Binder design against SlyD

The target is the FKBP-type peptidyl-prolyl cis-trans isomerase SlyD from Gammaproteobacteria.

Target sequence: MRSVQANDRILIQYRVLDAAGTVLEDSRQTPVEITIGEGSLPYIVESTLLGRKVKEHICIEITASDEAFGAFDQTKIQRLPSSQFEGFGAVEPGMLLEFSLPDGEGVAGCVTEVAESEITVDFNHPLIGRDCIYEMDLVGFVNSTKEQTAKDPAT

Starting minibinder sequence: MKEIRFVVESNPENGKIASAVAFEEDGKIVVEVRVRLHLFIKIPSKVFEIVLEKSPDMSREEILRRAREAFKRIVRRRYPDDPYLKIQ

Backbone model:
């Protein structure tokens, strides 16, 4: 009936798997809202949603050569003072941590090295250089402009 | 004062991360908590703010302890049944 178009707000359930079929992330039973065109998914993945209808299942394979997540960027490897982690327990390589960008947005980083005065964090997307599979189910649409109307009263 | 980052919980199995930053503002302690529910789909983290009173003589250790406890309380309250965000 209704099909996905650019700028639609949609609800999906999804899984991301590695090439061996190991589940890396699973939305489970909680639908996730995204807006088509806002970059929530790599373009190659997002484009598979265009024209889809509720209850459709999409499975797309992404190879490392697609560079869907960009190329590895050495400048995204950052060294931070260990004092920033003072109130936390042991920080170990392999841990995922959430950091704030200057604009207030959050970003995940992976600890790669722990030294006496510095902790090295890699902010590259963890799927760079890896093959993966995105599986998605289109669950529904969000037809909400009410919040915008409520915040912009014609008074 | 500069931000003091302390990350209390990290769950690499599902990419969910609960973390906090504590800083002083107007003689109070502000604890900004961030919860990342998705790693492989770009969705903004959930952000919560907790303001704690402090005395002028409160030690840095006590500030951090209270900030950590406030962090644990809000994550437990907002995500009580999430096995990947259980904070002990």
């Amino acid at each position: 009936m209704r099909s996905v178009q650019a700028n639609d707000r949609i609800l999906i359930q999804y899984r991301v798997l590695d090439a061996a079929g190991t589940v890396l992330e699973d939305s489970r039973q909680t639908p996730v809202e995204i807006t088509i065109g806002e970059g929530s998914l790599p373009y190659i993945v997002e484009s598979t949603l265009l024209g889809r209808k509720v209850k459709e299942h999409i499975c797309i394979e992404i190879t490392a050569s697609d560079e869907a997540f960009g190329a590895f960027d050495q400048t995204k490897i950052q060294r931070l003072p260990s004092s920033q982690f003072e109130g936390f327990g042991a920080v170990e390589p392999g841990m995922l941590l959430e950091f704030s960008l200057p604009d207030g947005e959050g970003v995940a980083g992976c600890v790669t090295e722990v030294a006496e005065s510095e902790i090295t964090v890699d902010f590259n997307h963890p799927l760079i250089g890896r093959d993966c599979i995105y599986e998605m189910d289109l669950v529904g649409f969000v037809n909400s402009t009410k919040e915008q109307t409520a915040k912009d009263p014609a008074t | 004062m500069k931000e003091i980052r302390f990350v209390v919980e990290s769950n690499p199995e599902n990419g969910k991360i609960a973390s906090a930053v504590a800083f002083e503002e107007d003689g109070k302690i502000v604890v900004e908590v961030r919860v990342r529910l998705h790693l492989f789909i770009k969705i903004p983290s959930k952000v919560f703010e907790i303001v704690l009173e402090k005395s002028p003589d409160m030690s840095r250790e006590e500030i951090l302890r209270r900030a950590r406890e406030a962090f644990k309380r809000i994550v437990r309250r907002r995500y009580p049944d999430d096995p990947y965000l259980k904070i002990q």

All structures and binding outcomes here are computer predictions, not measurements.

1. Problem: The starting binder is the parent. Its Arg36 forms a salt bridge with target Glu98, and its Arg68 hydrogen-bonds to the target's Gly87 backbone. What do Arg36Tyr and Arg68Tyr do together? Solution: The variant ranks far lower, and the model cannot place it reliably. Tyrosine lacks arginine's charge and flexibility, which may matter at either site.

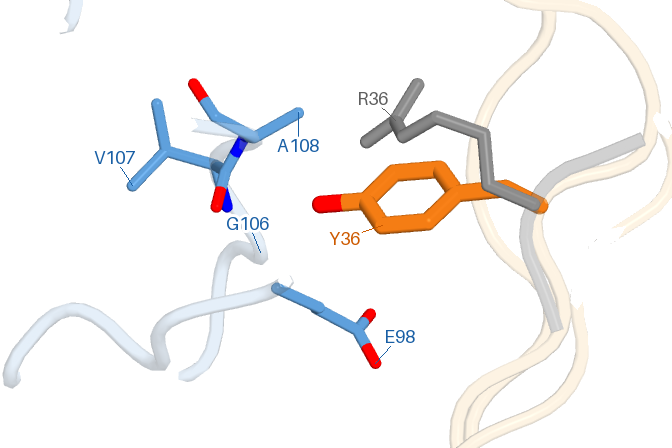
Arg36Tyr near target Glu98 and Gly106, with the old side chain gray, the new one orange and target residues blue. Dashes in these pictures mark polar contacts in a single prediction; a bond that most other predictions lack is treated as absent in the text.

2. Problem: Binder Ile4 makes no lasting target contact, and Ser19 grazes target Glu98. How does Ile4Met with Ser19Tyr fare? Solution: It ranks lower. Tyr19 lies against Glu98, but binder Arg34 loses that contact and its hydrogen bond to target Ser100. The ring may crowd the arginine out.

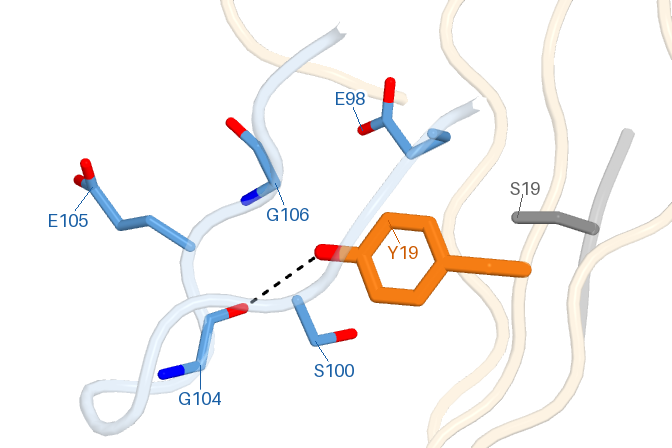
Ser19Tyr near target Glu98 and Ser100.

3. Problem: Consider Arg34Gln, His38Pro, Ile41Val and Arg68Ser. The old residues engage the target's Glu98 and Ser100, Tyr14 and Val32, Tyr14 and Leu41, and Gly87, respectively. What follows? Solution: By the model, binding becomes much less likely, with no dependable pose. Proline cannot reproduce histidine's hydrogen bond to Tyr14, and the other side chains shorten, so several losses may combine.

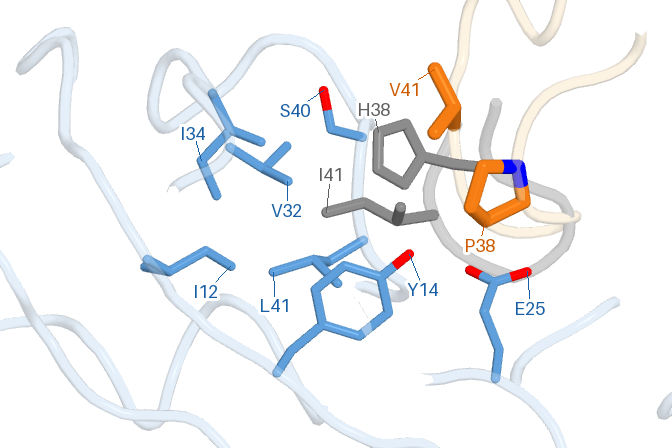
Ile41Val and His38Pro, overlaid on the parent's pose, near target Tyr14, Val32 and Leu41.

4. Problem: Binder Glu9 has no stable contact, while Arg36 reaches target Glu98, Gly106 and Val107. What happens with Glu9Arg and Arg36Ala? Solution: The modelled interaction gets weaker. Arg9 meets target Met95, but Ala36 only brushes Glu98. Losing the salt bridge and the hydrogen bond to Gly106 probably outweighs the gain.

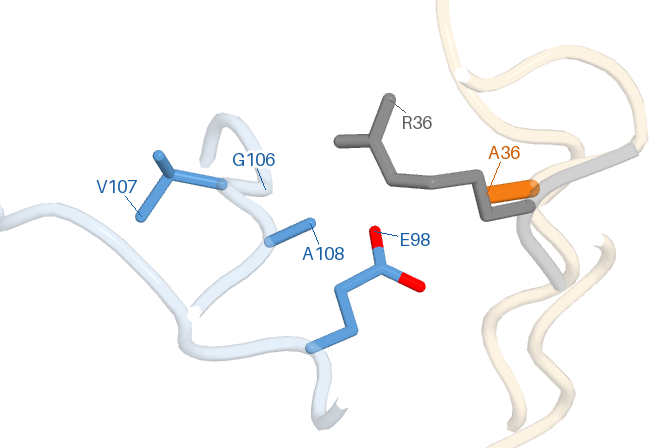
Arg36Ala near target Glu98, Gly106 and Val107.

5. Problem: Binder Leu39 rests on target Pro126 and bonds through its backbone to Glu25. Binder Ser45 hydrogen-bonds to target Glu98, which Ser19 skims, and Ile4 has no steady partner. What do Ile4Asn, Ser19Tyr, Leu39His and Ser45His do? Solution: The variant ranks far worse, and its placement is uncertain. Replacing both serines with rings may overcrowd Glu98, though no edit can be singled out.

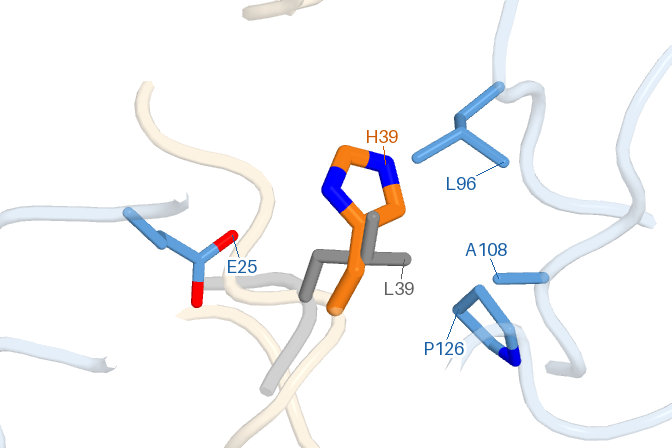
Leu39His near target Glu25 and Pro126.

6. Problem: Binder Arg34 touches target Glu98 and hydrogen-bonds to Ser100 and Gly104. Binder Phe40 sits among target Val16, Leu24, His125, Pro126 and Leu127. What is the effect of Arg34Glu with Phe40Tyr? Solution: The pair is expected to reduce affinity. Tyr40 keeps the pocket contacts, while Glu34 loses the hydrogen bonds and brings negative charge beside Glu98, making it the likelier cause.

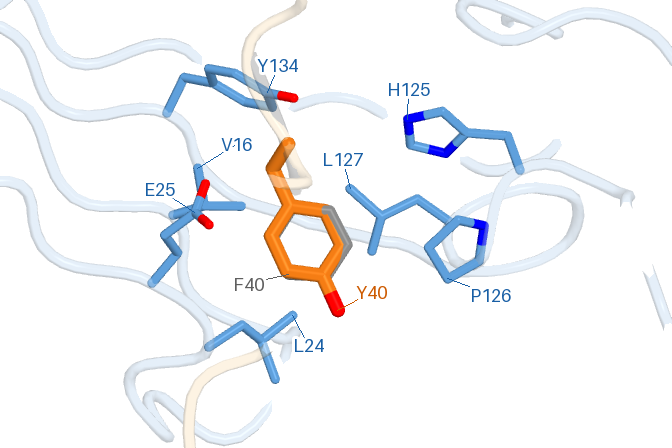
Phe40Tyr among target Val16, Leu24, His125 and Leu127.

7. Problem: Binder Asn14 lightly touches target Leu24, Glu25 and Asp26, and Phe40 occupies its pocket. How does Asn14Asp with Phe40Tyr compare? Solution: The ranking is essentially unchanged. Asp14 gains a salt bridge with target Arg28, without evident benefit. Tyr40 again keeps its contacts, which supports blaming Arg34Glu in variant 6.

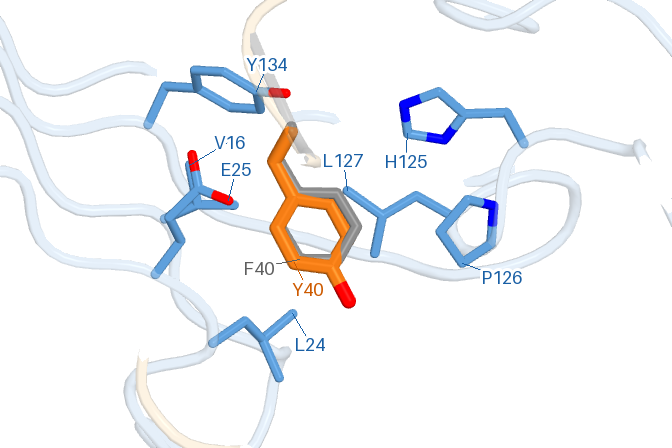
Phe40Tyr near target Glu25, Pro126 and Tyr134.

8. Problem: Binder Val7 nestles against target Phe88 and Leu97, and Phe40 fills its pocket. What about Val7Tyr with Phe40Tyr? Solution: This variant ranks about level with the parent. Tyr7 only grazes Phe88, and Tyr40 keeps its contacts except target His125. Valine's close fit at position 7 appears dispensable.

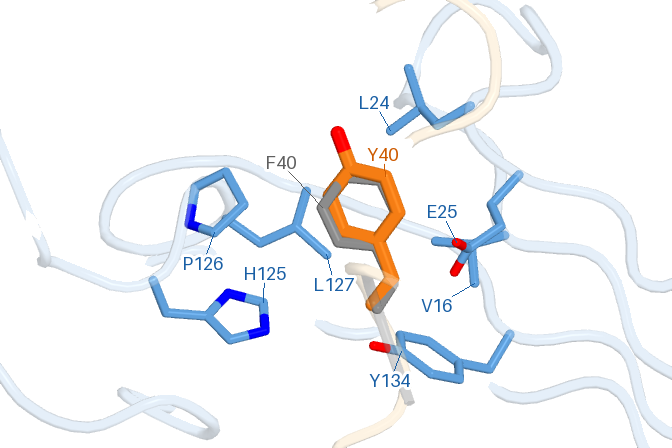
Phe40Tyr near target Leu24, His125 and Pro126.

9. Problem: Binder Arg5 hydrogen-bonds to the backbone of target Glu98, Arg34 and Arg36 lie against that residue, and Glu9 has no regular partner. What comes of Arg5Gln, Glu9Gln, Arg34Tyr and Arg36Gln? Solution: The variant ranks much lower and yields no trustworthy pose. Stripping positive charge from around Glu98 is a plausible cause.

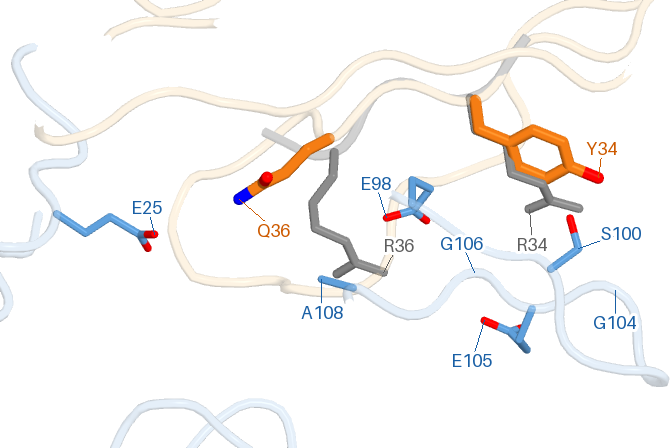
Arg34Tyr and Arg36Gln, overlaid on the parent's pose, near target Glu98, Ser100 and Gly106.

10. Problem: Binder Ile4 lacks steady contact, Val8 skims target Phe88, Arg36 pairs with target Glu98, and Lys42 hydrogen-bonds to target Ser40. How do Ile4Val, Val8Arg, Arg36Met and Lys42Asn fare? Solution: They weaken the modelled interaction. Asn42 still holds Ser40, and Met36 touches target Glu98, Val107 and Ala108 without a salt bridge. With variant 4, this suggests that position 36 needs arginine's polar tip as well as its length.

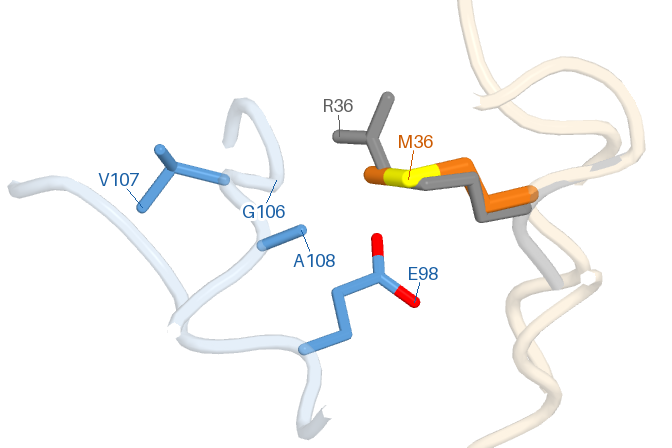
Arg36Met near target Glu98, Val107 and Ala108.

11. Problem: Binder Phe6 leans on target Gly87, which Leu64 just reaches, and Val7 contacts target Phe88 and Leu97. What do Phe6Met, Val7Asn and Leu64Ile do? Solution: The variant ranks higher and becomes the parent. Met6 and Ile64 touch only lightly, and Asn7 keeps Phe88. Binder Arg5 and Ser19 gain hydrogen bonds to the target backbone at Gly87 and Glu98, respectively, although Arg34 loses its bond to Ser100. The strands may settle better, but no edit can take sole credit.

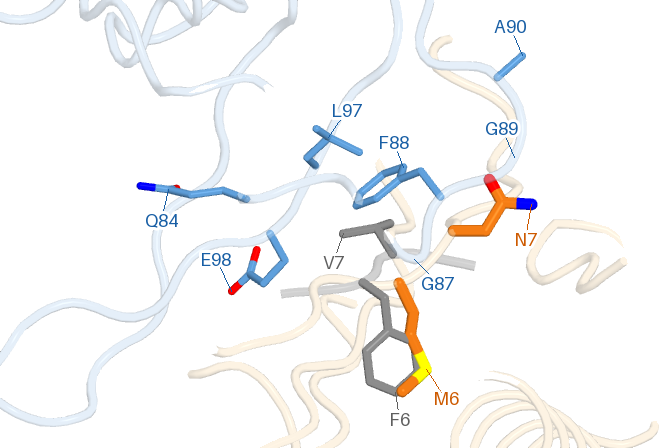
Val7Asn and Phe6Met near target Gly87, Phe88 and Leu97.

12. Problem: Binder Lys42 bonds to the backbone of target Ser40, and Ile50 makes no lasting contact. What is the effect of Lys42Asp with Ile50Glu? Solution: They are expected to enhance affinity, and both carry into the new parent. Asp42 keeps the same Ser40 contacts, and Glu50 finds no steady partner, so the contacts leave the gain unexplained.

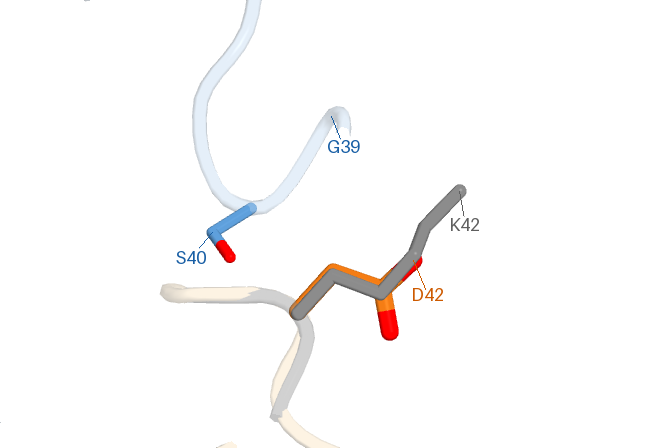
Lys42Asp beside target Gly39 and Ser40.

13. Problem: Binder Ser19 and Arg34 engage target Glu98, Phe40 sits beside target Leu127, and Arg68 bonds to target Gly87. How do Ser19Pro, Arg34Ile, Phe40Trp and Arg68Ala fare? Solution: The variant is far less likely to bind, by the model, which settles on no reliable arrangement. Proline may distort the strand, tryptophan may overfill the pocket, and isoleucine and alanine lack arginine's hydrogen-bonding tip.

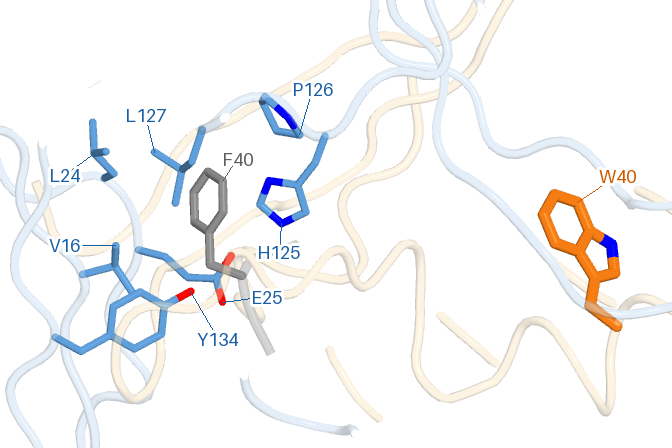
Phe40Trp, overlaid on the parent's pose, among target Val16, Leu24 and Leu127.

14. Problem: Binder Ile17 covers target Leu96, Leu97 and Glu98, Ser45 hydrogen-bonds to Glu98, and Pro44 has no stable contact. What follows from Ile17Arg, Pro44Gly and Ser45Glu? Solution: The modelled interaction gets much weaker. The binder shifts, with Arg17 pairing with target Glu25 and Glu45 sitting close to Glu98. Lost hydrophobic contact and charge repulsion probably outweigh the new salt bridge.

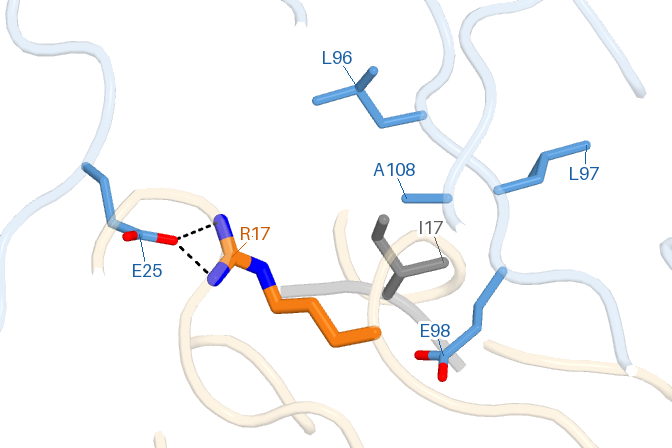
Ile17Arg near target Glu25, Leu96, Leu97 and Glu98.

15. Problem: Binder Pro12 grazes target Leu24, Ile43 brushes target Val32, Glu33 and Ile34, and binder Glu32 and Lys46 lack steady partners. What do Pro12Thr, Glu32Arg, Ile43Lys and Lys46Arg do? Solution: The variant ranks better and takes over as parent. Thr12 hydrogen-bonds to the target's Leu96 backbone. Lys43 bonds to the target's Glu33 backbone and forms a salt bridge with Glu38. The new arginines make only glancing contact, so Thr12 and Lys43 seem the likeliest contributors.

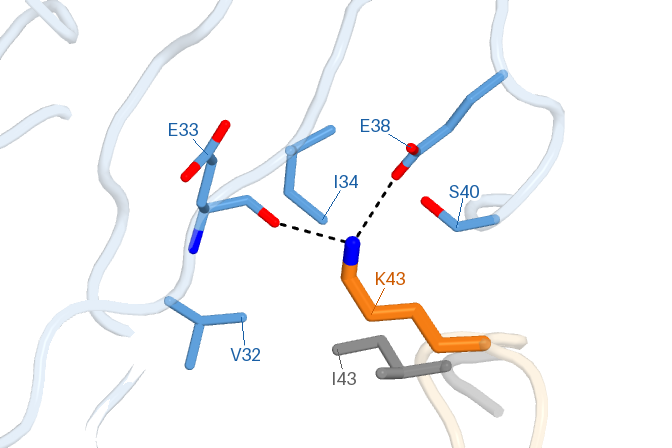
Ile43Lys near target Glu33 and Glu38.

16. Problem: Binder Arg32 skims target Ser100, Asp42 holds target Ser40, Arg60 forms a salt bridge with target Glu86, and Arg68 bonds to target Gly87. How do Arg32Leu, Asp42Glu, Arg60Tyr and Arg68His compare? Solution: The variant ranks worse. Leu32 and Glu42 preserve their contacts, but Tyr60 merely brushes Glu86, and His68 loses Gly87. The helix's lost polar links probably account for the drop.

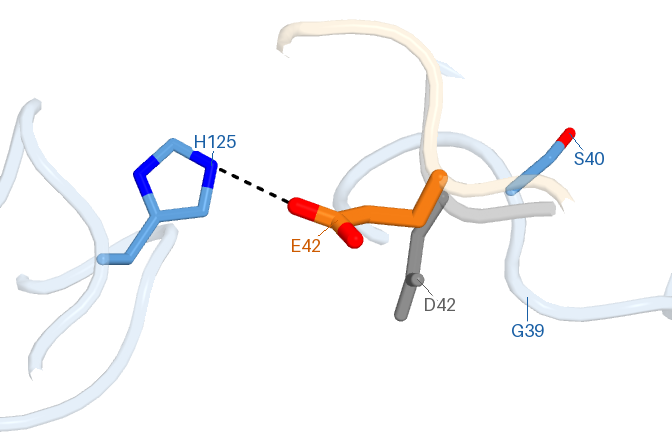
Asp42Glu near target Ser40 and His125.

17. Problem: Binder Asn14, His38 and Asp42 hydrogen-bond to target Asp26, Tyr14 and Ser40, respectively, and Arg46 grazes target Thr155. What happens with Asn14Tyr, His38Trp, Asp42Glu and Arg46Gln? Solution: The edits are expected to reduce affinity sharply. The binder docks differently, with Trp38 against target Leu96 and Pro126, and its own Tyr14 bonded to target Arg130. Tryptophan may be too large for histidine's site.

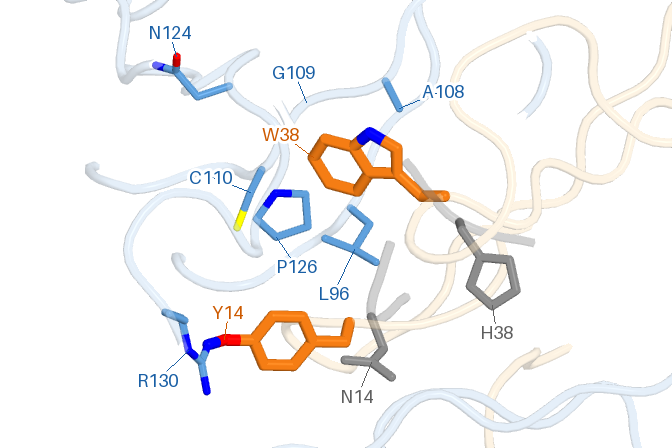
His38Trp and Asn14Tyr near target Leu96, Pro126 and Arg130, with the parent overlaid on the new pose.

18. Problem: Binder Met6 lightly touches target Ser83, Gln84 and Glu86, and Gly15 skims target Leu24 and Glu25. Binder Ile41 contacts target Tyr14, Ile34 and Leu41, and Asp42 holds target Ser40. What do Met6Lys, Gly15His, Ile41Leu and Asp42Gln do? Solution: The variant ranks far lower. Lys6 meets target Phe88, His15 meets target Leu24 and Leu96, and binder Leu41 trades Ile34 for Val32. Gln42 loses the backbone bond to Ser40, and binder Asn7 and Ser19 release target Phe88 and Glu98. Added bulk may unseat the binder.

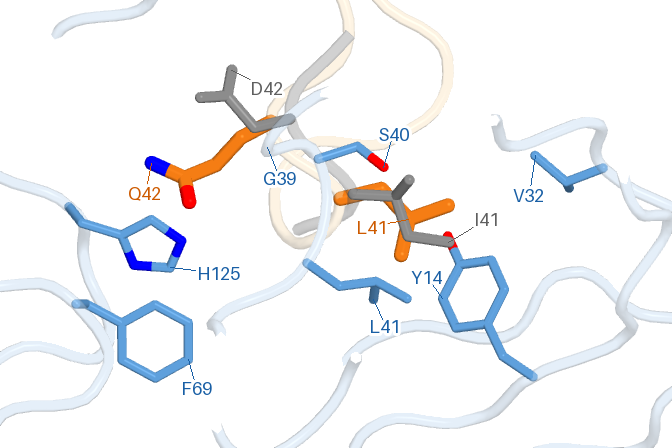
Ile41Leu and Asp42Gln near target Tyr14, Val32, Ser40 and Leu41.

The best design is variant 15, which also carries the edits of variants 11 and 12. It ranks far higher than the start, with a confidently predicted interface.

Final sequence: MKEIRMNVESNTENGKIASAVAFEEDGKIVVRVRVRLHLFIDKPSRVFEEVLEKSPDMSREEIIRRAREAFKRIVRRRYPDDPYLKIQ

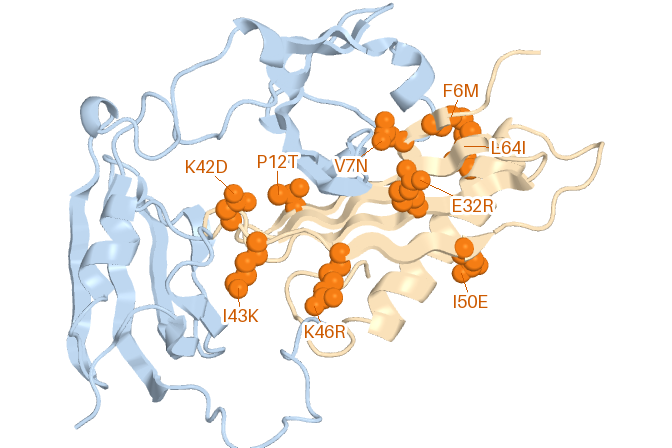
The final complex, with the target pale blue, the binder pale orange and side chains changed from the start as orange spheres.

What does SlyD want from a binder? Every variant combines edits, so individual preferences are inferences. The predictions favor arginines at binder positions 34 and 36, beside target Glu98, with small polar serines at 19 and 45 and hydrophobic Ile17 over target Leu96 and Leu97. In the binder's loop, they favor His38 bonded to target Tyr14, phenylalanine or tyrosine at 40 in the pocket by target Leu24 and Leu127, Ile41 against the target's hydrophobic residues, and a backbone bond from 42 to target Ser40. Binder Thr12 and Lys43 appear to add useful polar links, while Arg60 and Arg68 tie the helix to target Glu86 and Gly87.

The predictions disfavor acidic side chains near target Glu98, rings in place of the serines beside it, and removal of the arginines at 34, 36, 60 or 68. Variants with tryptophan at 38 or 40, or proline at 19 or 38, also rank far lower.